# An antibody Fv against a DUF3606 domain

The target was a DUF3606 domain-containing protein from Comamonadaceae: MIHPQDSERSSRKERIDLSHDYAVCAWARHFNVSEKKVKEAVAAVGDDADRVREHLQKASPRSERPSSH

The starting binder was an antibody Fv: VH: QVQLVQSGAEVKKPGASVKVSCKAFGYTSTLYFVHWVRQAPGQGLEWVGWIFIGDGLIRYAQKFQGRVTMTRDTSISTAYMELSRLRSDDTAVYYCARNHLFVLDPPIVYWGQGTMVTVSS VL: DIQMTQSPSSVSASVGDRVTIACQASQSISSNLNWYQQRPGKAPQLLIYKASSLQSGVPSRFSGSGSGTDFTLTINSLQPEDFATYYCQQDKFSSFTFGGGTKLEIK

A model of the two together, with the target as the first chain:
């Protein structure tokens, strides 16, 4: 099976599954935030990984907006 | 097609260590878990632990804590399980299995062929 | 680690029969329960995940139900290829646990 990230084109949405403890841990490390922040982000914007990534980037003090360049 | 190919059978004496390898084919991402599951002759499946290939995070079953070490070499798409201080009741087929961080439904679908480890005096 | 208890440990049945296999967790695992089939000398194969979702390619005569602590695998109208050992497995927590297995034998 081709993993969605290994496909040049994937229509499959990547979802953050908070029901699996080991996955929450891996997501937190992947986003470089605490597990608490991952859970808070999913509560705020849903479980779509792209939306969670965007939310965490917006909440970061180091996030850059296009106009800040 | 994804395939997991394990190293060959091993015969060990009590007190020795064994290191089993699991090489992934047809795949380039590191965002996956490799699980190790063993089965003694005539017995059920027993989960040993997992390693996340992306960053090396591990979790071991309590029974194996202190005797098992799981590692990976991402340059050759290979995961390893090492079990030390072997005893006769460690005789089993050791399977590796894989699931992906972004695809947990379904969870584990891909299994290696198994590696027989025999511990005898 | 939590315990997973399967019953029965073995069952004899005939082609065409309906069989149910039970699995009980020592604490709630929500719906994070998977079912595997294992034929002698082969690696396990996933049948059901998330308690009731049928894995791709698995015949519809297999079904799963339950949540919390009590789960059931049902096989309707047994076929010759269904005589194998079945395992439940939880993936709710950071450690995984398999049930003890149920061997389904031809009567």
């Amino acid at each position: 099976m081709i993993h969605p990230q290994d496909s040049e084109r994937s229509s499959r949405k990547e979802r953050i599954d908070l029901s699996h403890d080991y996955a929450v841990c891996a997501w937190a490390r992947h986003f470089n935030v605490s597990e608490k922040k991952v859970k808070e982000a999913v509560a705020a914007v849903g479980d779509d990984a792209d939306r969670v990534r965007e939310h965490l980037q917006k909440a970061s003090p180091r996030s850059e907006r296009p106009s800040s360049h | 097609q994804v395939q997991l190919v394990q190293s060959g059978a091993e015969v060990k004496k009590p007190g020795a260590s064994v290191k089993v390898s699991c090489k992934a084919f047809g795949y380039t991402s590191t965002l996956y878990f490799v699980h190790w599951v063993r089965q003694a002759p005539g017995q059920g499946l027993e989960w040993v632990g997992w390693i996340f290939i992306g960053d090396g995070l591990i979790r071991y079953a309590q029974k194996f804590q202190g005797r098992v070490t799981m590692t990976r070499d991402t340059s050759i798409s290979t995961a390893y399980m090492e079990l030390s201080r072997l005893r006769s009741d460690d005789t089993a087929v050791y399977y590796c299995a894989r699931n992906h961080l972004f695809v947990l439904d379904p969870p584990i679908v891909y299994w290696g062929q198994g590696t027989m480890v025999t511990v005898s005096s | 680690d939590i315990q997973m208890t399967q019953s029965p440990s073995s069952v004899s049945a005939s082609v065409g029969d309906r069989v149910t296999i039970a699995c009980q967790a020592s604490q709630s695992i929500s719906s994070n329960l998977n079912w595997y089939q294992q034929r002698p000398g082969k690696a396990p194969q996933l049948l059901i995940y998330k308690a009731s979702s049928l894995q791709s390619g698995v015949p519809s005569r297999f079904s799963g139900s339950g949540s919390g602590t009590d789960f059931t695998l049902t096989i309707n109208s047994l076929q010759p290829e269904d005589f194998a050992t079945y395992y439940c497995q939880q993936d709710k927590f950071s450690s995984f646990t398999f049930g003890g297995g149920t061997k389904l034998e031809i009567k």

The site centred on a target helix bearing Y22, A26, W27, R29 and H30, together with the preceding stretch from E14 to H20. At the start, VH F33, VH W50 and VL F96 surrounded target Y22, and VH L101 lay against target A23, A26 and W27. CDR-H2 met the far end of the helix, while CDR-H3 and VL reached the preceding loop.

Binder residues are marked VH or VL and numbered sequentially along each chain; unmarked residues belong to the target. All structures were computed, and every verdict on binding is a prediction from them, not a measurement. Each candidate was compared with the parent, the best design up to that point.

## The two ends of the helix

Swapping D to Y at VH position 55 and L to P at VH position 104 was predicted to make a tighter binder than the starting parent. VH D55 had formed a salt bridge with R29. The tyrosine gave that up but stayed against R29, and reached H30 with both packing and a hydrogen bond. VH P104 lost the leucine's contacts with H20 and Y22 and only grazed D17. The pose shifted, and VH L57 met A26. Engaging H30 may have outweighed the losses, though neither swap was tested alone. This candidate became the parent.

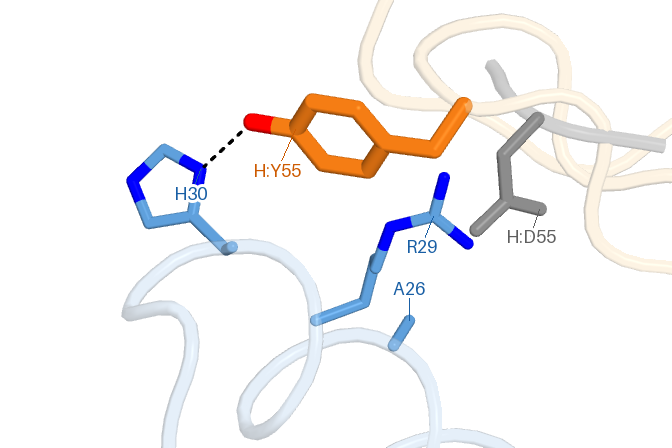
D to Y at VH position 55 beside target A26, R29 and H30, with the old side chain gray, the new one orange and target residues blue. Each close-up shows one of several predicted models, with close polar atoms joined by dashes; some don't hold up in repeat predictions, and the text doesn't count them.

After R to S at VH position 59 and N to S at VL position 32, the Fv was expected to bind as before. Neither residue at VH 59 held a steady contact. VL N32 had hydrogen-bonded to the S19 backbone and rested on H20, whereas serine only brushed them, suggesting that these contacts contributed little. The parent was kept.

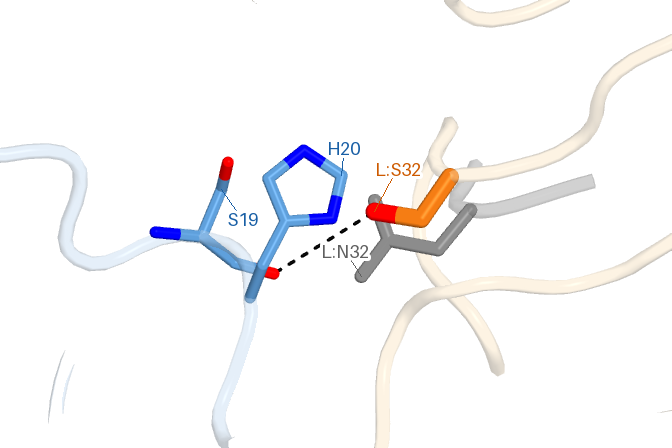
N to S at VL position 32, with target S19 and H20.

The candidate with G to D at VH position 54 and Y to V at VH position 55 was predicted to bind more strongly. Where glycine had made no steady contact, VH D54 packed against H30 and hydrogen-bonded to it, a natural pairing of carboxylate and imidazole. VH V55 kept only the R29 contact, and VH L57 left A26. The bond to H30 had thus passed to a neighbouring position, perhaps one better placed for it. Both swaps were carried forward.

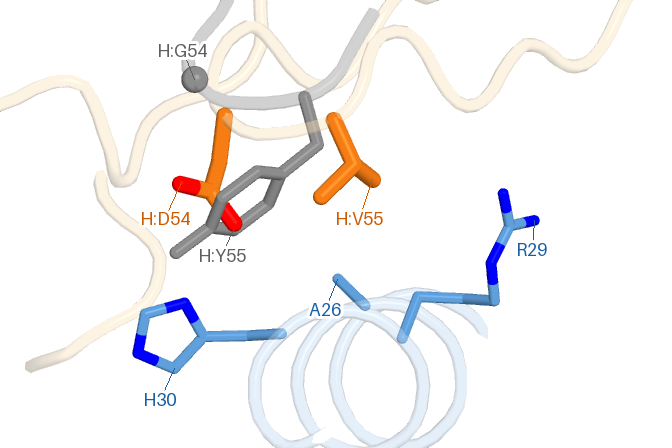
G to D at VH position 54 and Y to V at VH position 55, with target A26, R29 and H30.

Swapping P to Y at VH position 104 and K to Q at VL position 92 left predicted binding neither tighter nor looser. The tyrosine leaned on R15, which proline had only skimmed. The glutamine preserved a backbone hydrogen bond with D21 and added another bond to that residue, while the VH L101 backbone bonded to W27. New polar contacts can merely repay the cost of displacing water, as may have happened here. The parent stayed.

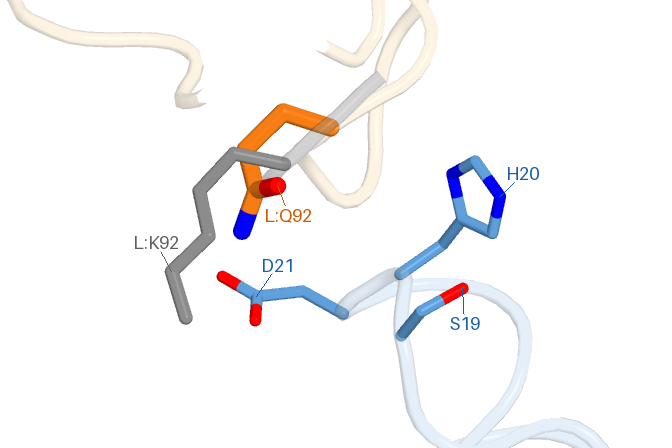
K to Q at VL position 92, with target S19, H20 and D21.

## Around W27, R29 and H30

After L to I at VH position 31 and F to V at VH position 102, the Fv was expected to bind more loosely. Isoleucine retained the leucine's contacts with W27 and H30. VH F102 had spanned E14 and W27, but valine reached only E14, and VH L57 lost its contact with C25. Either thinner packing or an awkward fit of the new side chains could have been responsible. Neither swap was kept.

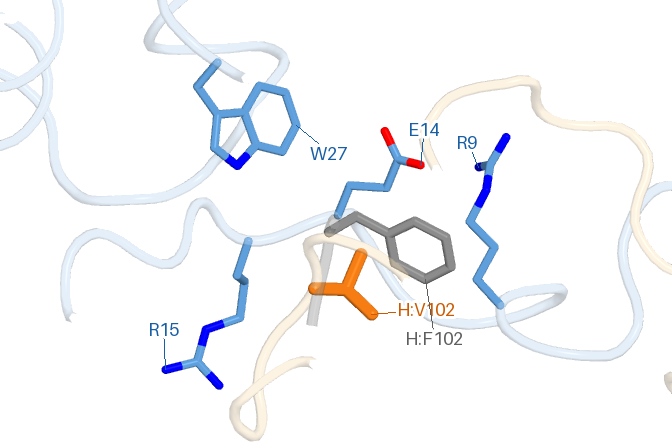
F to V at VH position 102, with target E14, R15 and W27.

The candidate with D to R at VH position 54 and F to W at VL position 93 was predicted to bind less strongly. Arginine still lay against H30 but lacked the aspartate's hydrogen bond. Tryptophan settled against D21, which phenylalanine had scarcely reached. The missing bond, along with a positive charge placed near R29, offered a plausible explanation, although the tryptophan could not be excluded. The parent was retained.

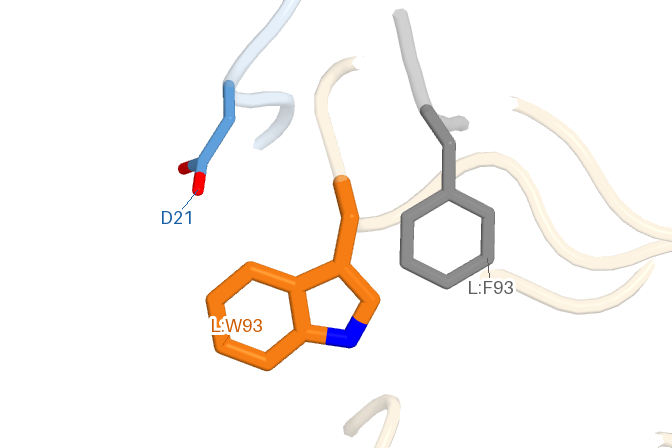
F to W at VL position 93, with target D21.

Swapping V to W at VH position 55 and P to H at VH position 104 was computed to make a far looser binder. Tryptophan kept the R29 contact and added a hydrogen bond to its backbone, while histidine, like proline, hardly met R15. VH L101 gained a backbone bond to W27, but VH L57 came away from R29. The bulky indole may have crowded its neighbour, yet the contacts did not explain so large a drop. The candidate was set aside.

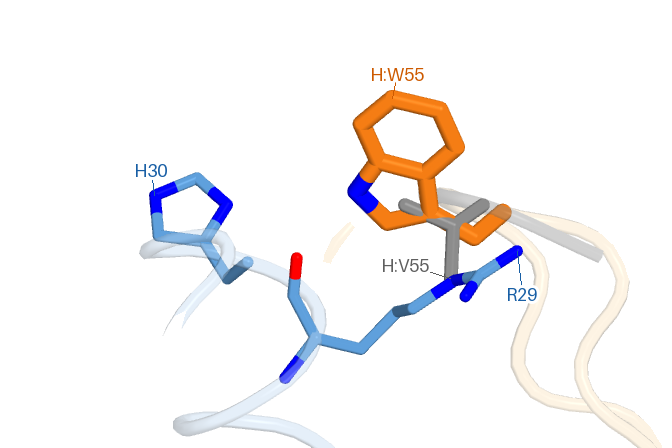
V to W at VH position 55, with target R29 and H30.

## CDR-H3 between helix and loop

After F to Y at VH position 102 and P to A at VH position 104, the Fv was predicted to bind as before. Tyrosine stayed on E14 and hydrogen-bonded to it but lost W27, and alanine gave up proline's faint contact with R15. A polar gain may have balanced the lost packing. The parent was unchanged.

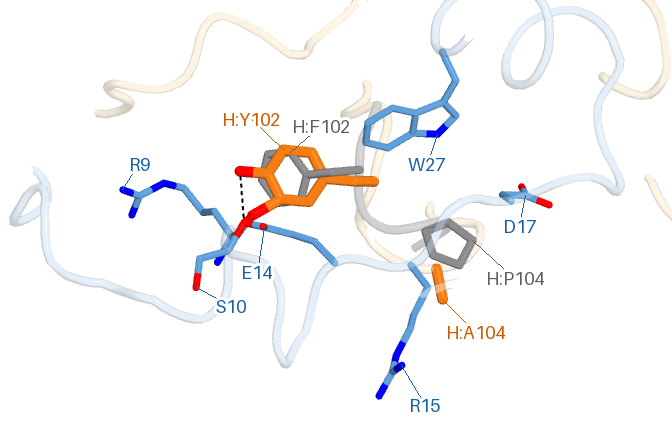
F to Y at VH position 102 and P to A at VH position 104, with target E14, R15, D17 and W27.

The candidate with V to Y at VH position 55 and V to Q at VH position 103 was expected to bind much less strongly. VH Q103 lay against D17 and formed a backbone hydrogen bond with R15, which valine had only grazed. VH Y55 touched R29 as valine had, without the H30 bond it had made when VH 54 was glycine. Tyrosine's value may therefore have depended on its neighbour, but no lost contact accounted for the decline. Both swaps were dropped.

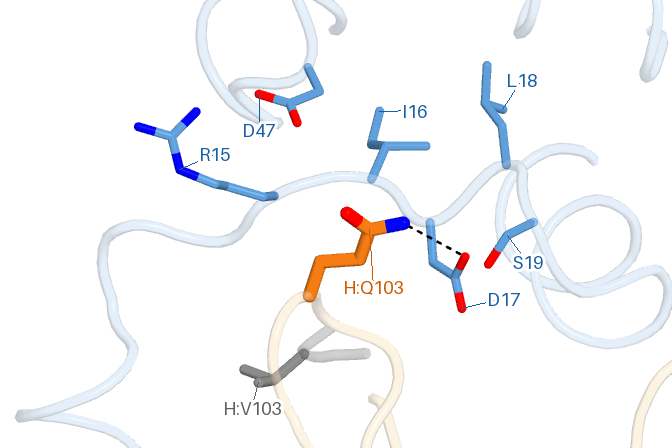
V to Q at VH position 103, with the target loop from R15 to S19.

Swapping L to D at VH position 31 and L to I at VH position 101 was predicted to make a far looser binder than the parent. Aspartate abandoned the packing on W27 and H30. Isoleucine held only A26, where leucine had also covered A23 and W27. The pose moved, VH D54 lost its bond to H30, and VH L57 left R29. This face of the helix seemed to need nonpolar cover of a particular shape, though the two effects could not be separated. The parent stood.

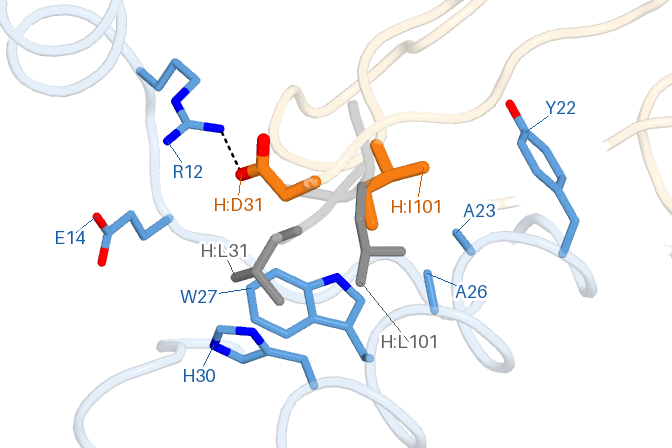
L to D at VH position 31 and L to I at VH position 101, with target A23, A26, W27 and H30.

After F to T at VH position 102 and P to N at VH position 106, the Fv was predicted to bind tighter. Threonine preserved the packing on E14 and W27, and its backbone paired with that of R15. Asparagine brushed Y22, where proline had made no steady contact. VH D105 gained a backbone hydrogen bond to D17 and a bond to H20, at the price of approaching the like charge of D17, while VL D91 stopped packing against H20. Together the swaps may have let CDR-H3 lie more closely along the target loop. This candidate became the parent.

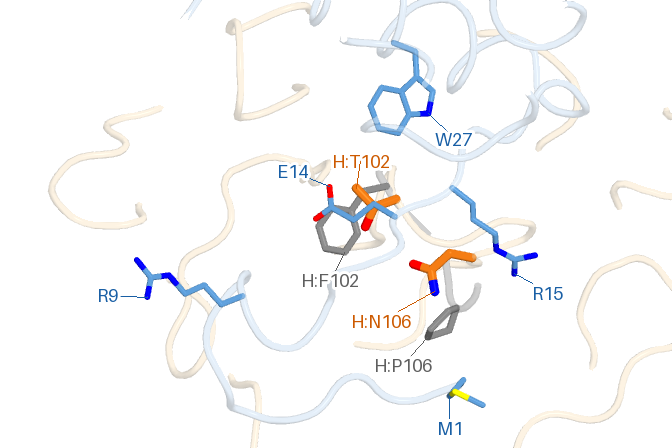
F to T at VH position 102 and P to N at VH position 106, with target E14, R15 and W27.

## Y22 and the flanking contacts

The candidate with F to V at VH position 33 and Q to Y at VL position 55 was expected to bind far less strongly. VH F33 had bridged Y22 and A26, a helical turn apart, whereas valine reached only Y22. VL Y55 lost the glutamine's marginal contact with I2. The pose shifted and the bond from VH D105 to H20 disappeared. Removal of the central ring was the likelier cause, though it was not isolated. Neither swap was retained.

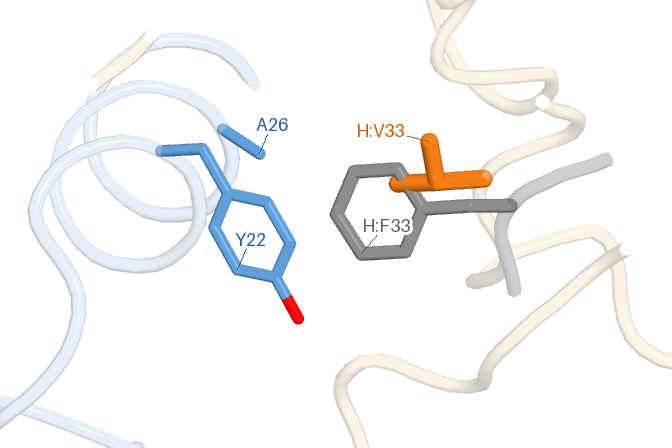
F to V at VH position 33, with target Y22 and A26.

Swapping D to A at VH position 54 and P to L at VH position 104 was computed to give a looser binder. Alanine could not replace the hydrogen bond to H30. Leucine rested on R15 and D17, as proline did in this parent, but the pose changed and the backbone bonds from VH T102 to R15 and VH D105 to D17 were lost. Proline's rigidity may have supported that pairing once it had formed. The parent was kept.

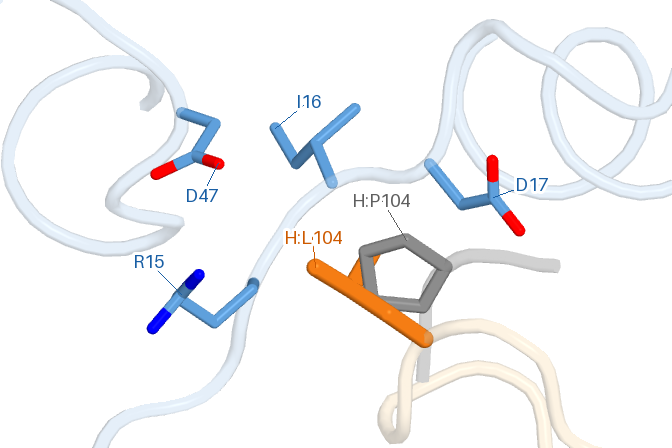
P to L at VH position 104, with target R15, I16 and D17.

After W to L at VH position 50 and S to M at VL position 94, the Fv was expected to bind much as before. Leucine maintained contact with Y22. Methionine packed against D21, Y22 and C25, where serine had made only glancing contact. In the shifted pose, VH L57 reached A26 and VL F93 formed a backbone bond with Y22. These gains may have offset the smaller side chain at VH 50, and the parent stayed.

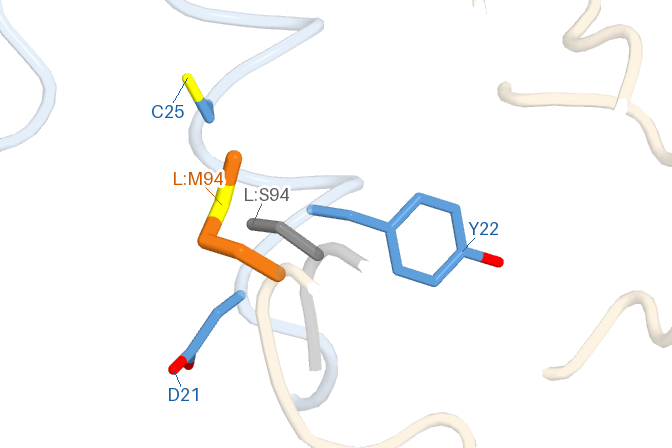
S to M at VL position 94, with target D21, Y22 and C25.

The candidate with H to D at VH position 100 and F to S at VL position 93 was predicted to bind about as strongly as the parent. Before and after, VH 100 had no steady contact and VL 93 only skirted D21 and Y22. H20 lost hydrogen bonds from VH D105 and the VL D91 backbone, perhaps balanced by new packing of VL D91 on H20 and VL S94 on Y22. The swaps were not carried forward.

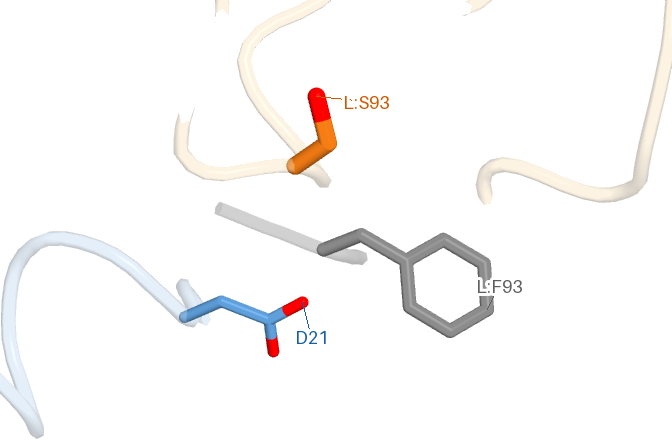
F to S at VL position 93, with target D21.

## The interface as a whole

The best design overall carried VH D54, VH V55, VH T102, VH P104 and VH N106, and was predicted to bind far more strongly than the start: VH: QVQLVQSGAEVKKPGASVKVSCKAFGYTSTLYFVHWVRQAPGQGLEWVGWIFIDVGLIRYAQKFQGRVTMTRDTSISTAYMELSRLRSDDTAVYYCARNHLTVPDNPIVYWGQGTMVTVSS VL: DIQMTQSPSSVSASVGDRVTIACQASQSISSNLNWYQQRPGKAPQLLIYKASSLQSGVPSRFSGSGSGTDFTLTINSLQPEDFATYYCQQDKFSSFTFGGGTKLEIK

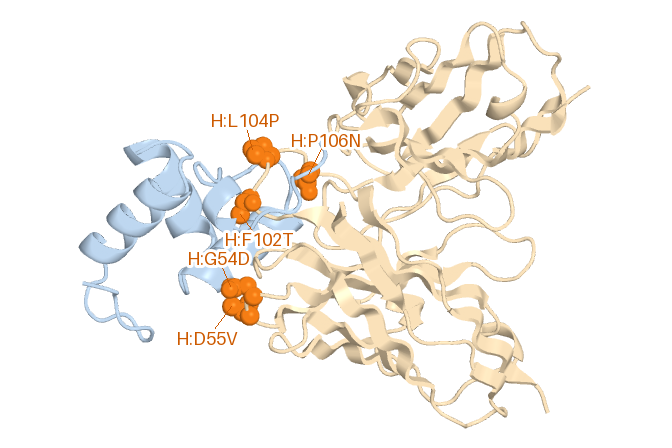
The final complex, with the target pale blue, the binder pale orange and side chains that differ from the start as orange spheres.

The predictions favored nonpolar cover of the helix: an aromatic ring at VH 33 across Y22 and A26, and leucines at VH 31 and VH 101. Near its end they favored a short hydrogen-bond acceptor at VH 54 for H30, beside a compact valine at VH 55 for R29. Along R15 to D17 they favored backbone pairing with CDR-H3, seen with VH T102, VH P104 and VH N106 together. Swaps at VH 50, VH 59, VH 100, VL 32, VL 92 and VL 94 were tolerated without predicted gain.

Because swaps came in pairs, each preference remained an inference. With that caution, the predictions argued against a charge at VH 31, a small residue at VH 33, isoleucine at VH 101, loss of the bond to H30, and a bulky aromatic at VH 55 next to VH D54.